This tutorial follows a nanobody as it is changed step by step against a target protein, the probable molybdenum cofactor guanylyltransferase of an Acidobacteriota bacterium.

The target's sequence, possibly one domain of the full protein: MENKFEGFVLAGGKSQRMQTDKAFLQIGGETFLTRAVKTLSSTCKNRVKIVLNKAQMSFIKRFPNQIPYIFDVYENRGALGGIHAALSDCQSGWAIILAVDLPHVTSEVIENLSRIAFKSKDFAAVVPIQTDGRPQPLCAAYCVKNCLPKLEKLLEETTSASVGDFLKIVSTGFIGQDELTMNGSKDLFFNVNYPSDFQTLVSP

The starting nanobody: QVQLQESGGGLVQAGGSLRLSCAASGNTVRKFVFGWYRQAPGKEREFVAGILDDTTDYADSVKGRFTISRDNAKNTVYLQMNSLKPEDTAVYYCAAFKQSSPGSYWGQGTQVTVSS

Structure prediction before any mutation:
Amino acid sequence: MENKFEGFVLAGGKSQRMQTDKAFLQIGGETFLTRAVKTLSSTCKNRVKIVLNKAQMSFIKRFPNQIPYIFDVYENRGALGGIHAALSDCQSGWAIILAVDLPHVTSEVIENLSRIAFKSKDFAAVVPIQTDGRPQPLCAAYCVKNCLPKLEKLLEETTSASVGDFLKIVSTGFIGQDELTMNGSKDLFFNVNYPSDFQTLVSP
Amino acid sequence: QVQLQESGGGLVQAGGSLRLSCAASGNTVRKFVFGWYRQAPGKEREFVAGILDDTTDYADSVKGRFTISRDNAKNTVYLQMNSLKPEDTAVYYCAAFKQSSPGSYWGQGTQVTVSS
């Protein structure tokens, strides 16, 4: 099972409301980046990489020396560009994607995602559904073989596609949050996008 | 397995120009990111410019004055430094960073001194 999965932390992307890059925000003395790598490592072991966009070359020296990185190929395509970079680089059957700005995602969630994906015969993507009904495609597992050709076609056909558009053109298994963790916290997929979000996170 | 050798440093008056070169020897793959870093006395080494394929990136302090470029036939990366300021005085290092696996390579550095 461990040789079937590689982990990819999406650390790229602009924070339009924050001046500090999200990857280096800290909780309890750990950066969001370090936390995301640890979370993926429970399942993916040493097969964890960081995905950047090319506007972030200055970040290379700031990262831990032991963690490899890759850059997106399709610039300015947001999360789809990051997912594409991961799938293109992945040498295992499945890529597990985790955005750096989801600091509450646990190793339990990743392990259960991988178990569902490993047992699946019909899904190309395994994507959580949050308690409010929204999918979380940036904490999800993607089958490389069944996703990459369709993703490349989508990225070449249009510049305005969303991750939602991508999920519609592959066989997506939407998995309830209660199948991923026994702790049904509403904030499991809390996303840090604004300074107020970070203040909420660090306040008791 | 990659060796980097900088040249072109020296003493220059403010407002002047220098061109640094970084010759790479060994196997060079298209996945490498090449960059220039600098370190002034008593300060941390800082990013100056980077290049990957056709895409470049610059520190804010050098945008518009410095240009990074690469000659794949000569396996050489350049830093054209124009409108030099005394604040640009530092040891300049060439670096190569491997994608998709751990690995970085550094030159020995070349001194740039900008007198007022």

Every structure and every outcome described here is computed by a structure prediction model; nothing has been measured in an assay. Residues are numbered sequentially along each chain as shown, not by an antibody numbering scheme.

In the starting model, the nanobody sits against a helix of the target that carries Met57, Ser58, Ile60 and Lys61, and beside strands that carry Lys49 and Tyr69 to Phe71. From the first binding loop (CDR1), the binder's Val33 packs against the target's Met57, Ile60 and Phe71. In the second (CDR2), the binder's Asp53 forms a salt bridge with the target's Lys54, Thr55 hydrogen-bonds to Glu75, and Asp57 hydrogen-bonds to the backbone of Met57. In the third (CDR3), the binder's Phe97 rests on Ile60, Gln99 meets Phe71, Ser100 reaches Lys49, Tyr69 and Asp89, and Pro102 touches Pro68. Framework residues Tyr37, Phe47 and Trp106 add contacts with the helix.

This design is the first baseline. Each trial makes one mutation in the current baseline. A mutation predicted to improve binding is kept and defines the next baseline; any other is set aside.

The first trial puts arginine in place of Ser100, in CDR3. It seems that this variant binds the target about as strongly as the baseline, so serine stays. In the baseline, Ser100 hydrogen-bonds to the target's Lys49 and Asp89 and pairs backbone to backbone with Tyr69. Arginine keeps the backbone pairing, forms a salt bridge with Asp89 and packs on Lys49 and Ile70, while the binder's Pro102 loses its contact with Pro68. The new charge pairing may simply offset what is lost.

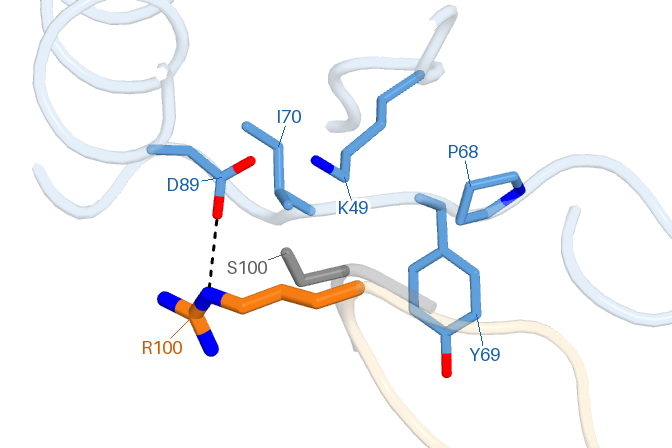
Arginine (orange) in place of the binder's Ser100 (gray), with the target's Lys49, Pro68, Tyr69, Ile70 and Asp89 in blue. Only one of the repeated predictions is pictured each time, with dashes for its possible hydrogen bonds; the description keeps to bonds found in a majority of the models.

The second trial puts tyrosine in place of Ser100. Carrying this mutation, the binder is probably a much weaker binder than the baseline. The serine's hydrogen bonds to the target's Lys49 and Asp89 have no clear replacement, because the model does not settle on a position for the tyrosine. A likely reason is that a bulky, uncharged aromatic ring suits this charged neighborhood poorly.

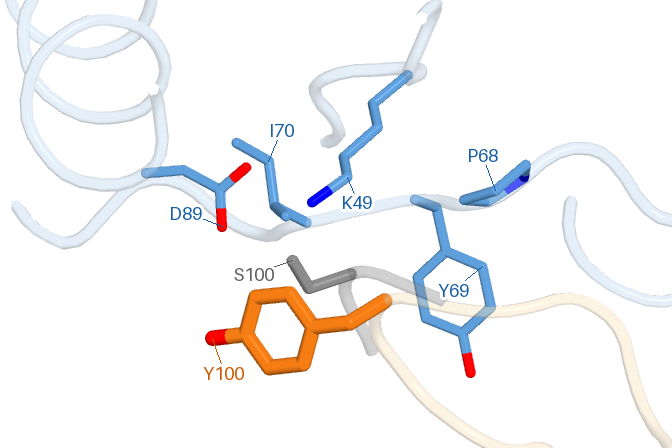
Tyrosine in place of the binder's Ser100, near the target's Lys49, Pro68, Tyr69, Ile70 and Asp89.

The third trial moves two residues along CDR3, to threonine in place of Pro102. What is modeled here appears to enhance binding to the target, and threonine joins the baseline. Proline touches only the target's Pro68; threonine packs on Gln66, Ile67 and Pro68. One hydrogen bond from the backbone of the binder's Ser100 to Lys49 disappears, but the wider contact made by threonine probably outweighs it.

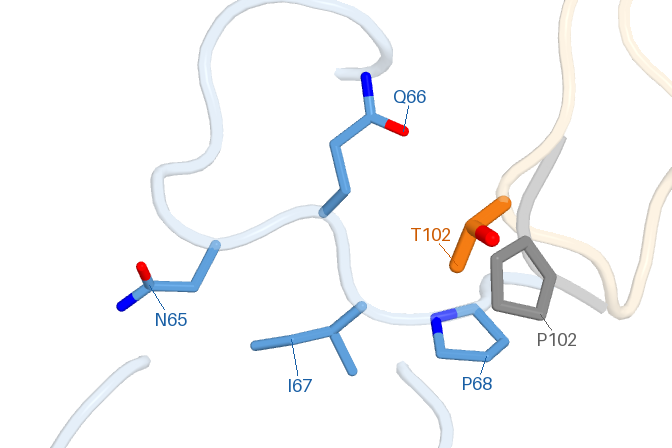
Threonine in place of the binder's Pro102, beside the target's Asn65, Gln66, Ile67 and Pro68.

The fourth trial has glutamate in place of Gln99, also in CDR3. With it, the predicted affinity of the binder for the target falls sharply. Yet glutamate still hydrogen-bonds to the backbone of the target's Phe71, still packs on that residue, and adds Ile70. Elsewhere, the binder's Thr55 no longer packs on Glu75, nor Trp106 on Lys61. The contacts at the site do not explain so large a drop; the negative charge, placed against hydrophobic residues, is a plausible cause.

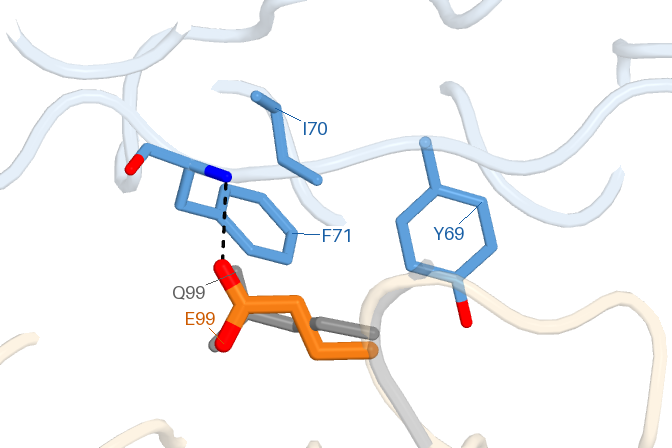
Glutamate in place of the binder's Gln99, near the target's Tyr69, Ile70 and Phe71.

The fifth trial turns to CDR2, with glutamate in place of Asp57. Against the target, this is predicted to be strongly unfavorable. Asp57 packs on the target's Ala55 and Met57 and hydrogen-bonds to the backbone of Met57. Glutamate has the same charge but a longer side chain, and the model finds no dependable place for it. The extra length probably spoils a close fit.

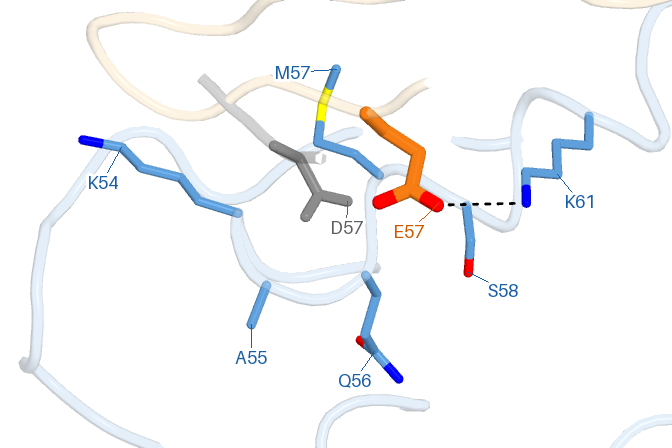
Glutamate in place of the binder's Asp57, around the target's Lys54, Ala55, Gln56, Met57, Ser58 and Lys61.

The sixth trial puts valine in place of Ser101, in CDR3. Given this mutation, the model would expect binding that is diminished. Ser101 makes only slight contact with the target's Pro68 and Tyr69, and valine grazes Pro68 alone. The binder's Asp57 gains a hydrogen bond to the backbone of Ser58, while Thr55 stops packing on Glu75. Valine may lose out because it gives up a polar group without finding a hydrophobic partner.

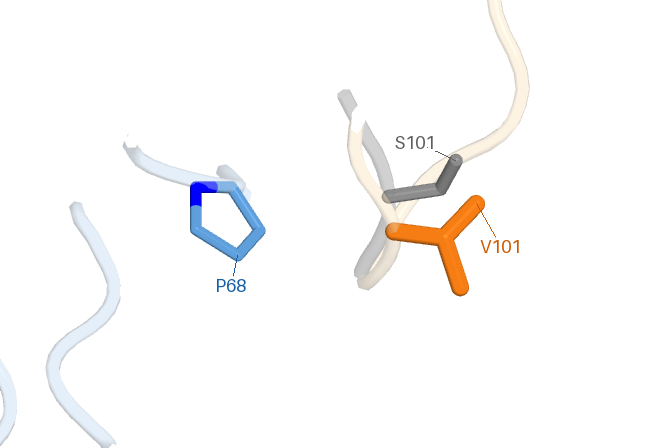
Valine in place of the binder's Ser101, near the target's Pro68.

The seventh trial returns to the threonine gained earlier, with leucine in place of Thr102. It seems that this variant binds the target about as strongly as the baseline, and threonine remains. Both side chains pack on the target's Gln66, Ile67 and Pro68. That shared set of contacts probably accounts for the similar result.

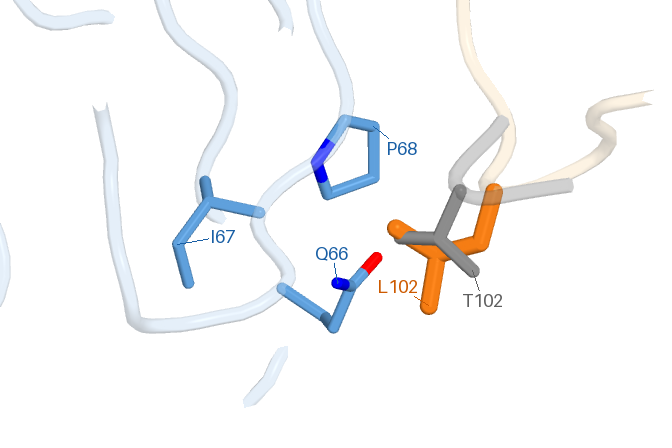
Leucine in place of the binder's Thr102, beside the target's Gln66, Ile67 and Pro68.

The eighth trial has leucine in place of Ser101. Carrying it, the binder is probably a much weaker binder than the baseline. Leucine, like valine, only grazes the target's Pro68. Nearby, the binder's Phe97 and Gln99 gain contacts with Tyr69, but Thr55 again loses its packing on Glu75. The added contacts do not rescue the design, perhaps because a still larger hydrophobic side chain is left without a real partner.

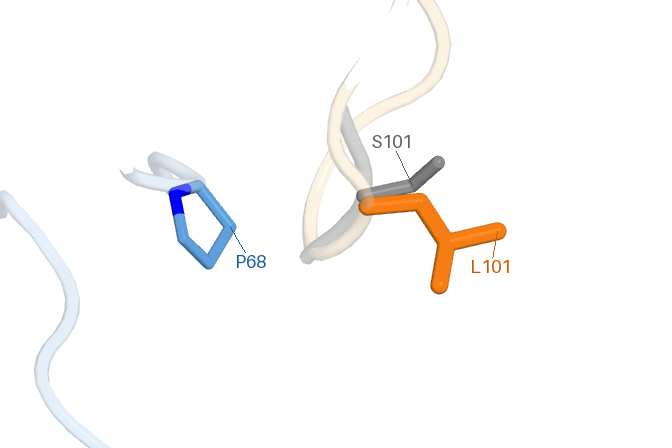
Leucine in place of the binder's Ser101, near the target's Pro68.

The ninth trial tries serine in place of Thr102. What is modeled in this case appears to impair binding to the target. Serine keeps a hydroxyl group but lacks threonine's methyl group, and it packs only on the target's Gln66, leaving Ile67 and Pro68. The binder's Thr55 also loses its packing on Glu75. The smaller side chain probably covers too little of the surface.

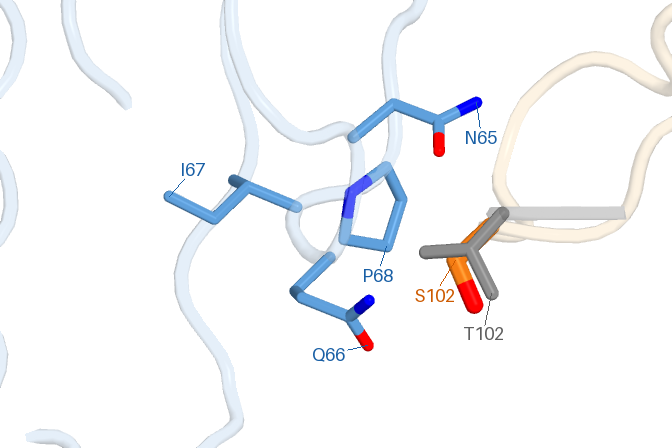
Serine in place of the binder's Thr102, beside the target's Asn65, Gln66, Ile67 and Pro68.

The tenth trial puts isoleucine in place of Thr55, in CDR2. With it, the predicted affinity for the target falls. Thr55 packs on the target's Lys54, Met57 and Glu75 and hydrogen-bonds to Glu75. Isoleucine keeps the first two contacts but loses everything at Glu75, since it has no polar group to offer. That missing hydrogen bond is the likely cost.

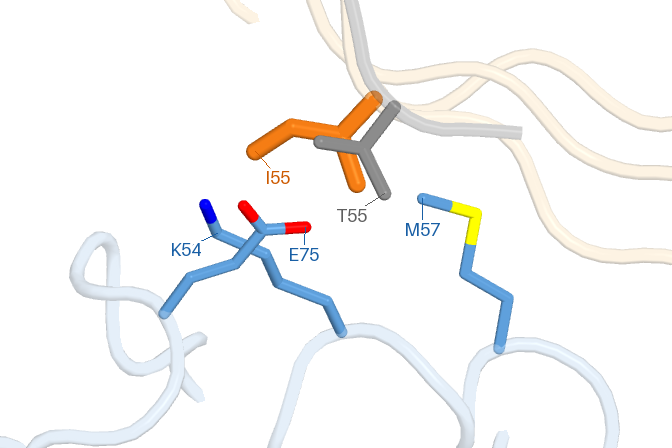
Isoleucine in place of the binder's Thr55, near the target's Lys54, Met57 and Glu75.

The eleventh trial has tyrosine in place of Asp53, in the same loop. Against the target, the prediction is unfavorable. Asp53 forms a salt bridge with the target's Lys54; tyrosine carries no charge and makes no lasting contact. The binder's Thr55 loses its contacts with Glu75 as well. Loss of the charge pair probably contributes.

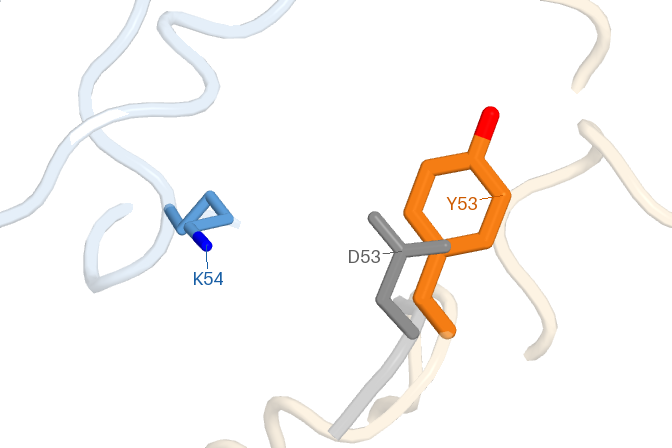
Tyrosine in place of the binder's Asp53, near the target's Lys54.

The twelfth trial puts arginine in place of Phe97, in CDR3. Given this mutation, the model would expect binding that is diminished. Phe97 packs on the target's Ile60 and Lys61. Arginine instead hydrogen-bonds to the backbone of Asn65 and Ile67 and packs on Tyr69, while the binder's Val33 loses Ile60 and Trp106 loses Lys61. The new polar contacts apparently do not repay the lost hydrophobic packing.

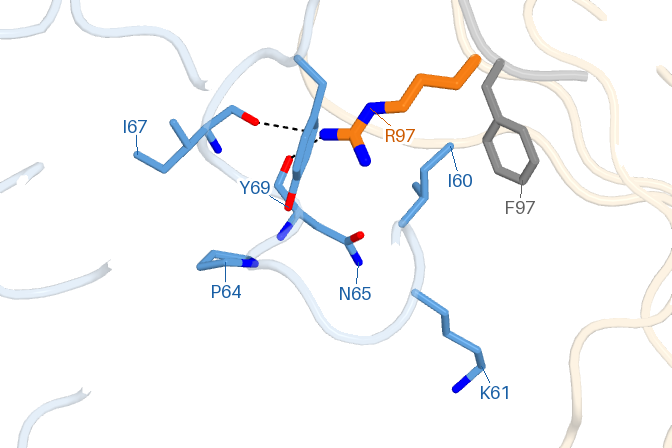
Arginine in place of the binder's Phe97, among the target's Ile60, Lys61, Pro64, Asn65, Ile67 and Tyr69.

The thirteenth trial goes back to position 100, with glycine in place of Ser100. It seems that this variant binds the target about as strongly as the baseline, and serine stays. Glycine has no side chain to hydrogen-bond with the target's Lys49 and Asp89, but the backbone pairing with Tyr69 survives. The serine's side-chain bonds may therefore be worth little overall.

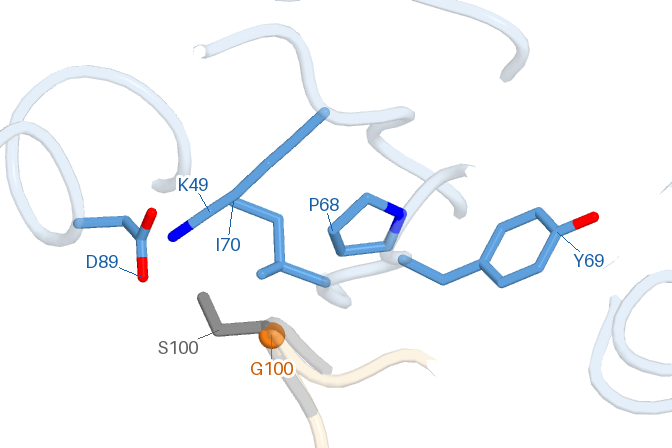
Glycine in place of the binder's Ser100, near the target's Lys49, Pro68, Tyr69, Ile70 and Asp89.

The fourteenth trial has leucine in place of Thr55. Carrying it, the binder is probably a much weaker binder than the baseline. The hydrogen bond to the target's Glu75 is gone, and the model gives leucine no reliable position. As with isoleucine, a purely hydrophobic side chain cannot replace that polar contact, though this alone does not explain why leucine fares worse.

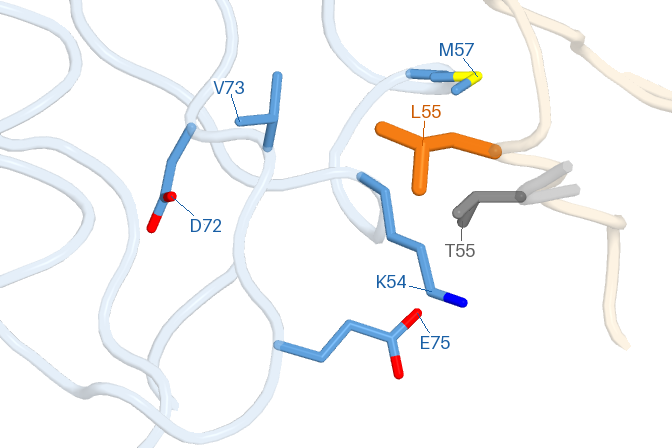
Leucine in place of the binder's Thr55, near the target's Lys54, Met57, Asp72, Val73 and Glu75.

The fifteenth trial puts glutamate in place of Ser104, late in CDR3. What is modeled here appears to enhance binding to the target, and glutamate joins the baseline. Ser104 has no steady contact with the target, whereas glutamate forms a salt bridge with Lys61. The binder's Leu52 also gains Met57, and Asp57 gains a hydrogen bond to the backbone of Ser58 while losing its packing on Ala55. Pairing opposite charges is the likeliest source of the gain.

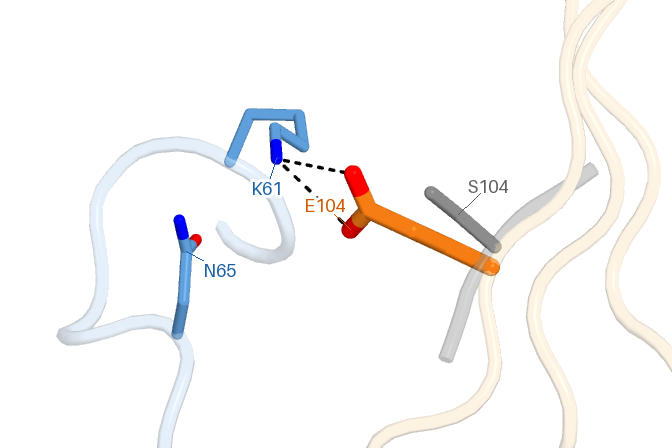
Glutamate in place of the binder's Ser104, near the target's Lys61 and Asn65.

The sixteenth trial has methionine in place of Val33, in CDR1. With it, the predicted affinity for the target stays where it was, and valine is retained. Both side chains are hydrophobic, and both pack on the target's Met57, Ile60 and Phe71, which fits the unchanged result.

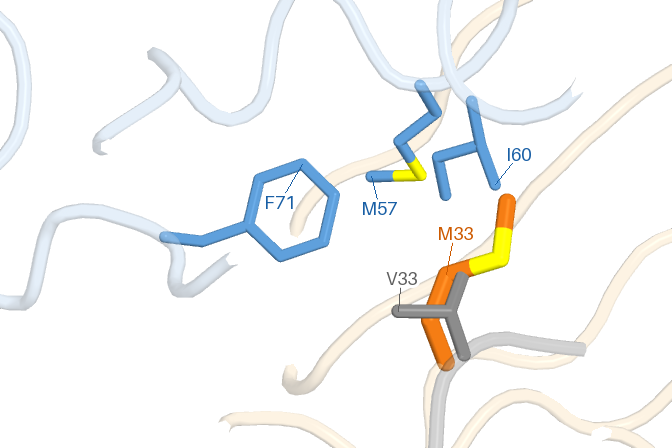
Methionine in place of the binder's Val33, among the target's Met57, Ile60 and Phe71.

The seventeenth trial puts leucine in place of Ser100. Against the target, this is predicted to be strongly unfavorable. Leucine keeps the backbone pairing with the target's Tyr69 and packs on Lys49 and Ile70, but the hydrogen bonds to Lys49 and Asp89 go, and the binder's Thr102 loses Gln66 and Pro68. Glycine lacks those hydrogen bonds too, so the bulk of an uncharged, hydrophobic side chain is the likelier problem.

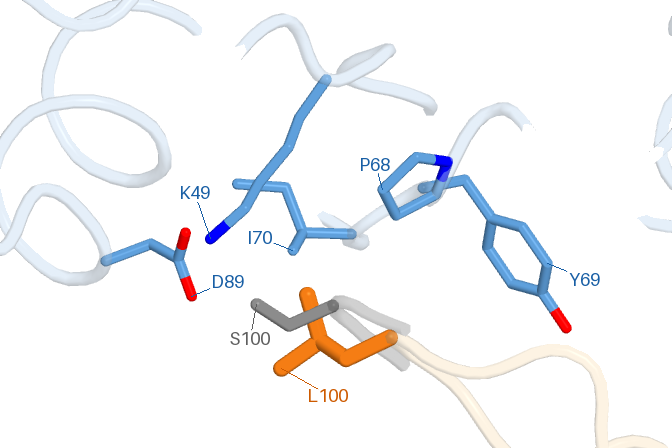
Leucine in place of the binder's Ser100, near the target's Lys49, Pro68, Tyr69, Ile70 and Asp89.

The eighteenth trial has tryptophan in place of Thr55. Given this mutation, the model would expect binding that is diminished. Tryptophan packs on the target's Lys54 and Glu75, but the contact with Met57 and the hydrogen bond to Glu75 are lost, as is the salt bridge between the binder's Asp53 and Lys54. Its large ring probably cannot make up for those polar contacts.

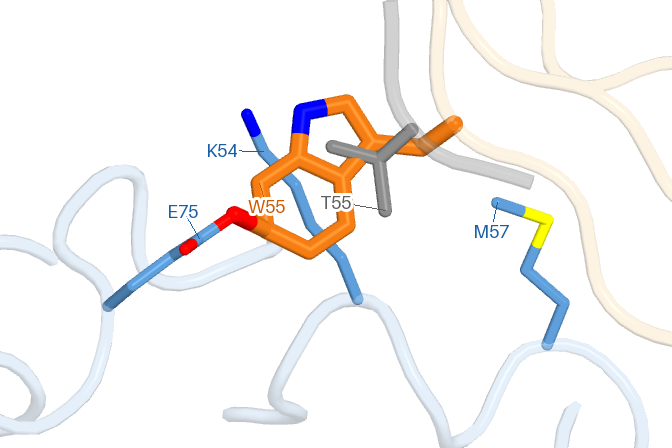
Tryptophan in place of the binder's Thr55, near the target's Lys54, Met57 and Glu75.

The trials end here. The best design is the last baseline, which differs from the start by threonine in place of Pro102 and glutamate in place of Ser104. It is predicted to bind far more strongly than the starting design.

The final nanobody: QVQLQESGGGLVQAGGSLRLSCAASGNTVRKFVFGWYRQAPGKEREFVAGILDDTTDYADSVKGRFTISRDNAKNTVYLQMNSLKPEDTAVYYCAAFKQSSTGEYWGQGTQVTVSS

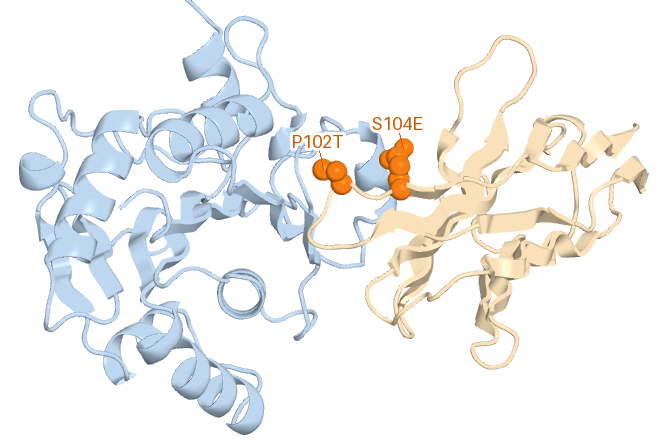
The whole final complex, with the target in pale blue, the binder in pale orange, and the side chains at positions 102 and 104, which differ from the start, as orange spheres.

Taken together, the predictions favor a binder that matches this target's mix of charged and hydrophobic surface. In CDR3, position 104 favors a negative charge that can pair with the target's Lys61. Position 102 favors a side chain large enough to cover Gln66, Ile67 and Pro68: threonine and leucine both do so, while proline and serine reach less and fare worse. Position 97 favors an aromatic side chain over arginine against Ile60 and Lys61, and position 99 favors neutral glutamine over glutamate beside Phe71. Position 100 accepts serine, glycine or arginine, but large uncharged side chains are best avoided. Position 101 is better left as serine than made hydrophobic.

In CDR2, the predictions favor keeping Asp53 for Lys54, Thr55 for its hydrogen bond to Glu75, and Asp57 at its exact length. In CDR1, position 33 wants a hydrophobic side chain, and valine and methionine serve equally well. Leu52, Tyr37, Phe47 and Trp106 also touch the target, but no trial changes them, so their importance remains open. So does the question of whether any of these designs binds in reality.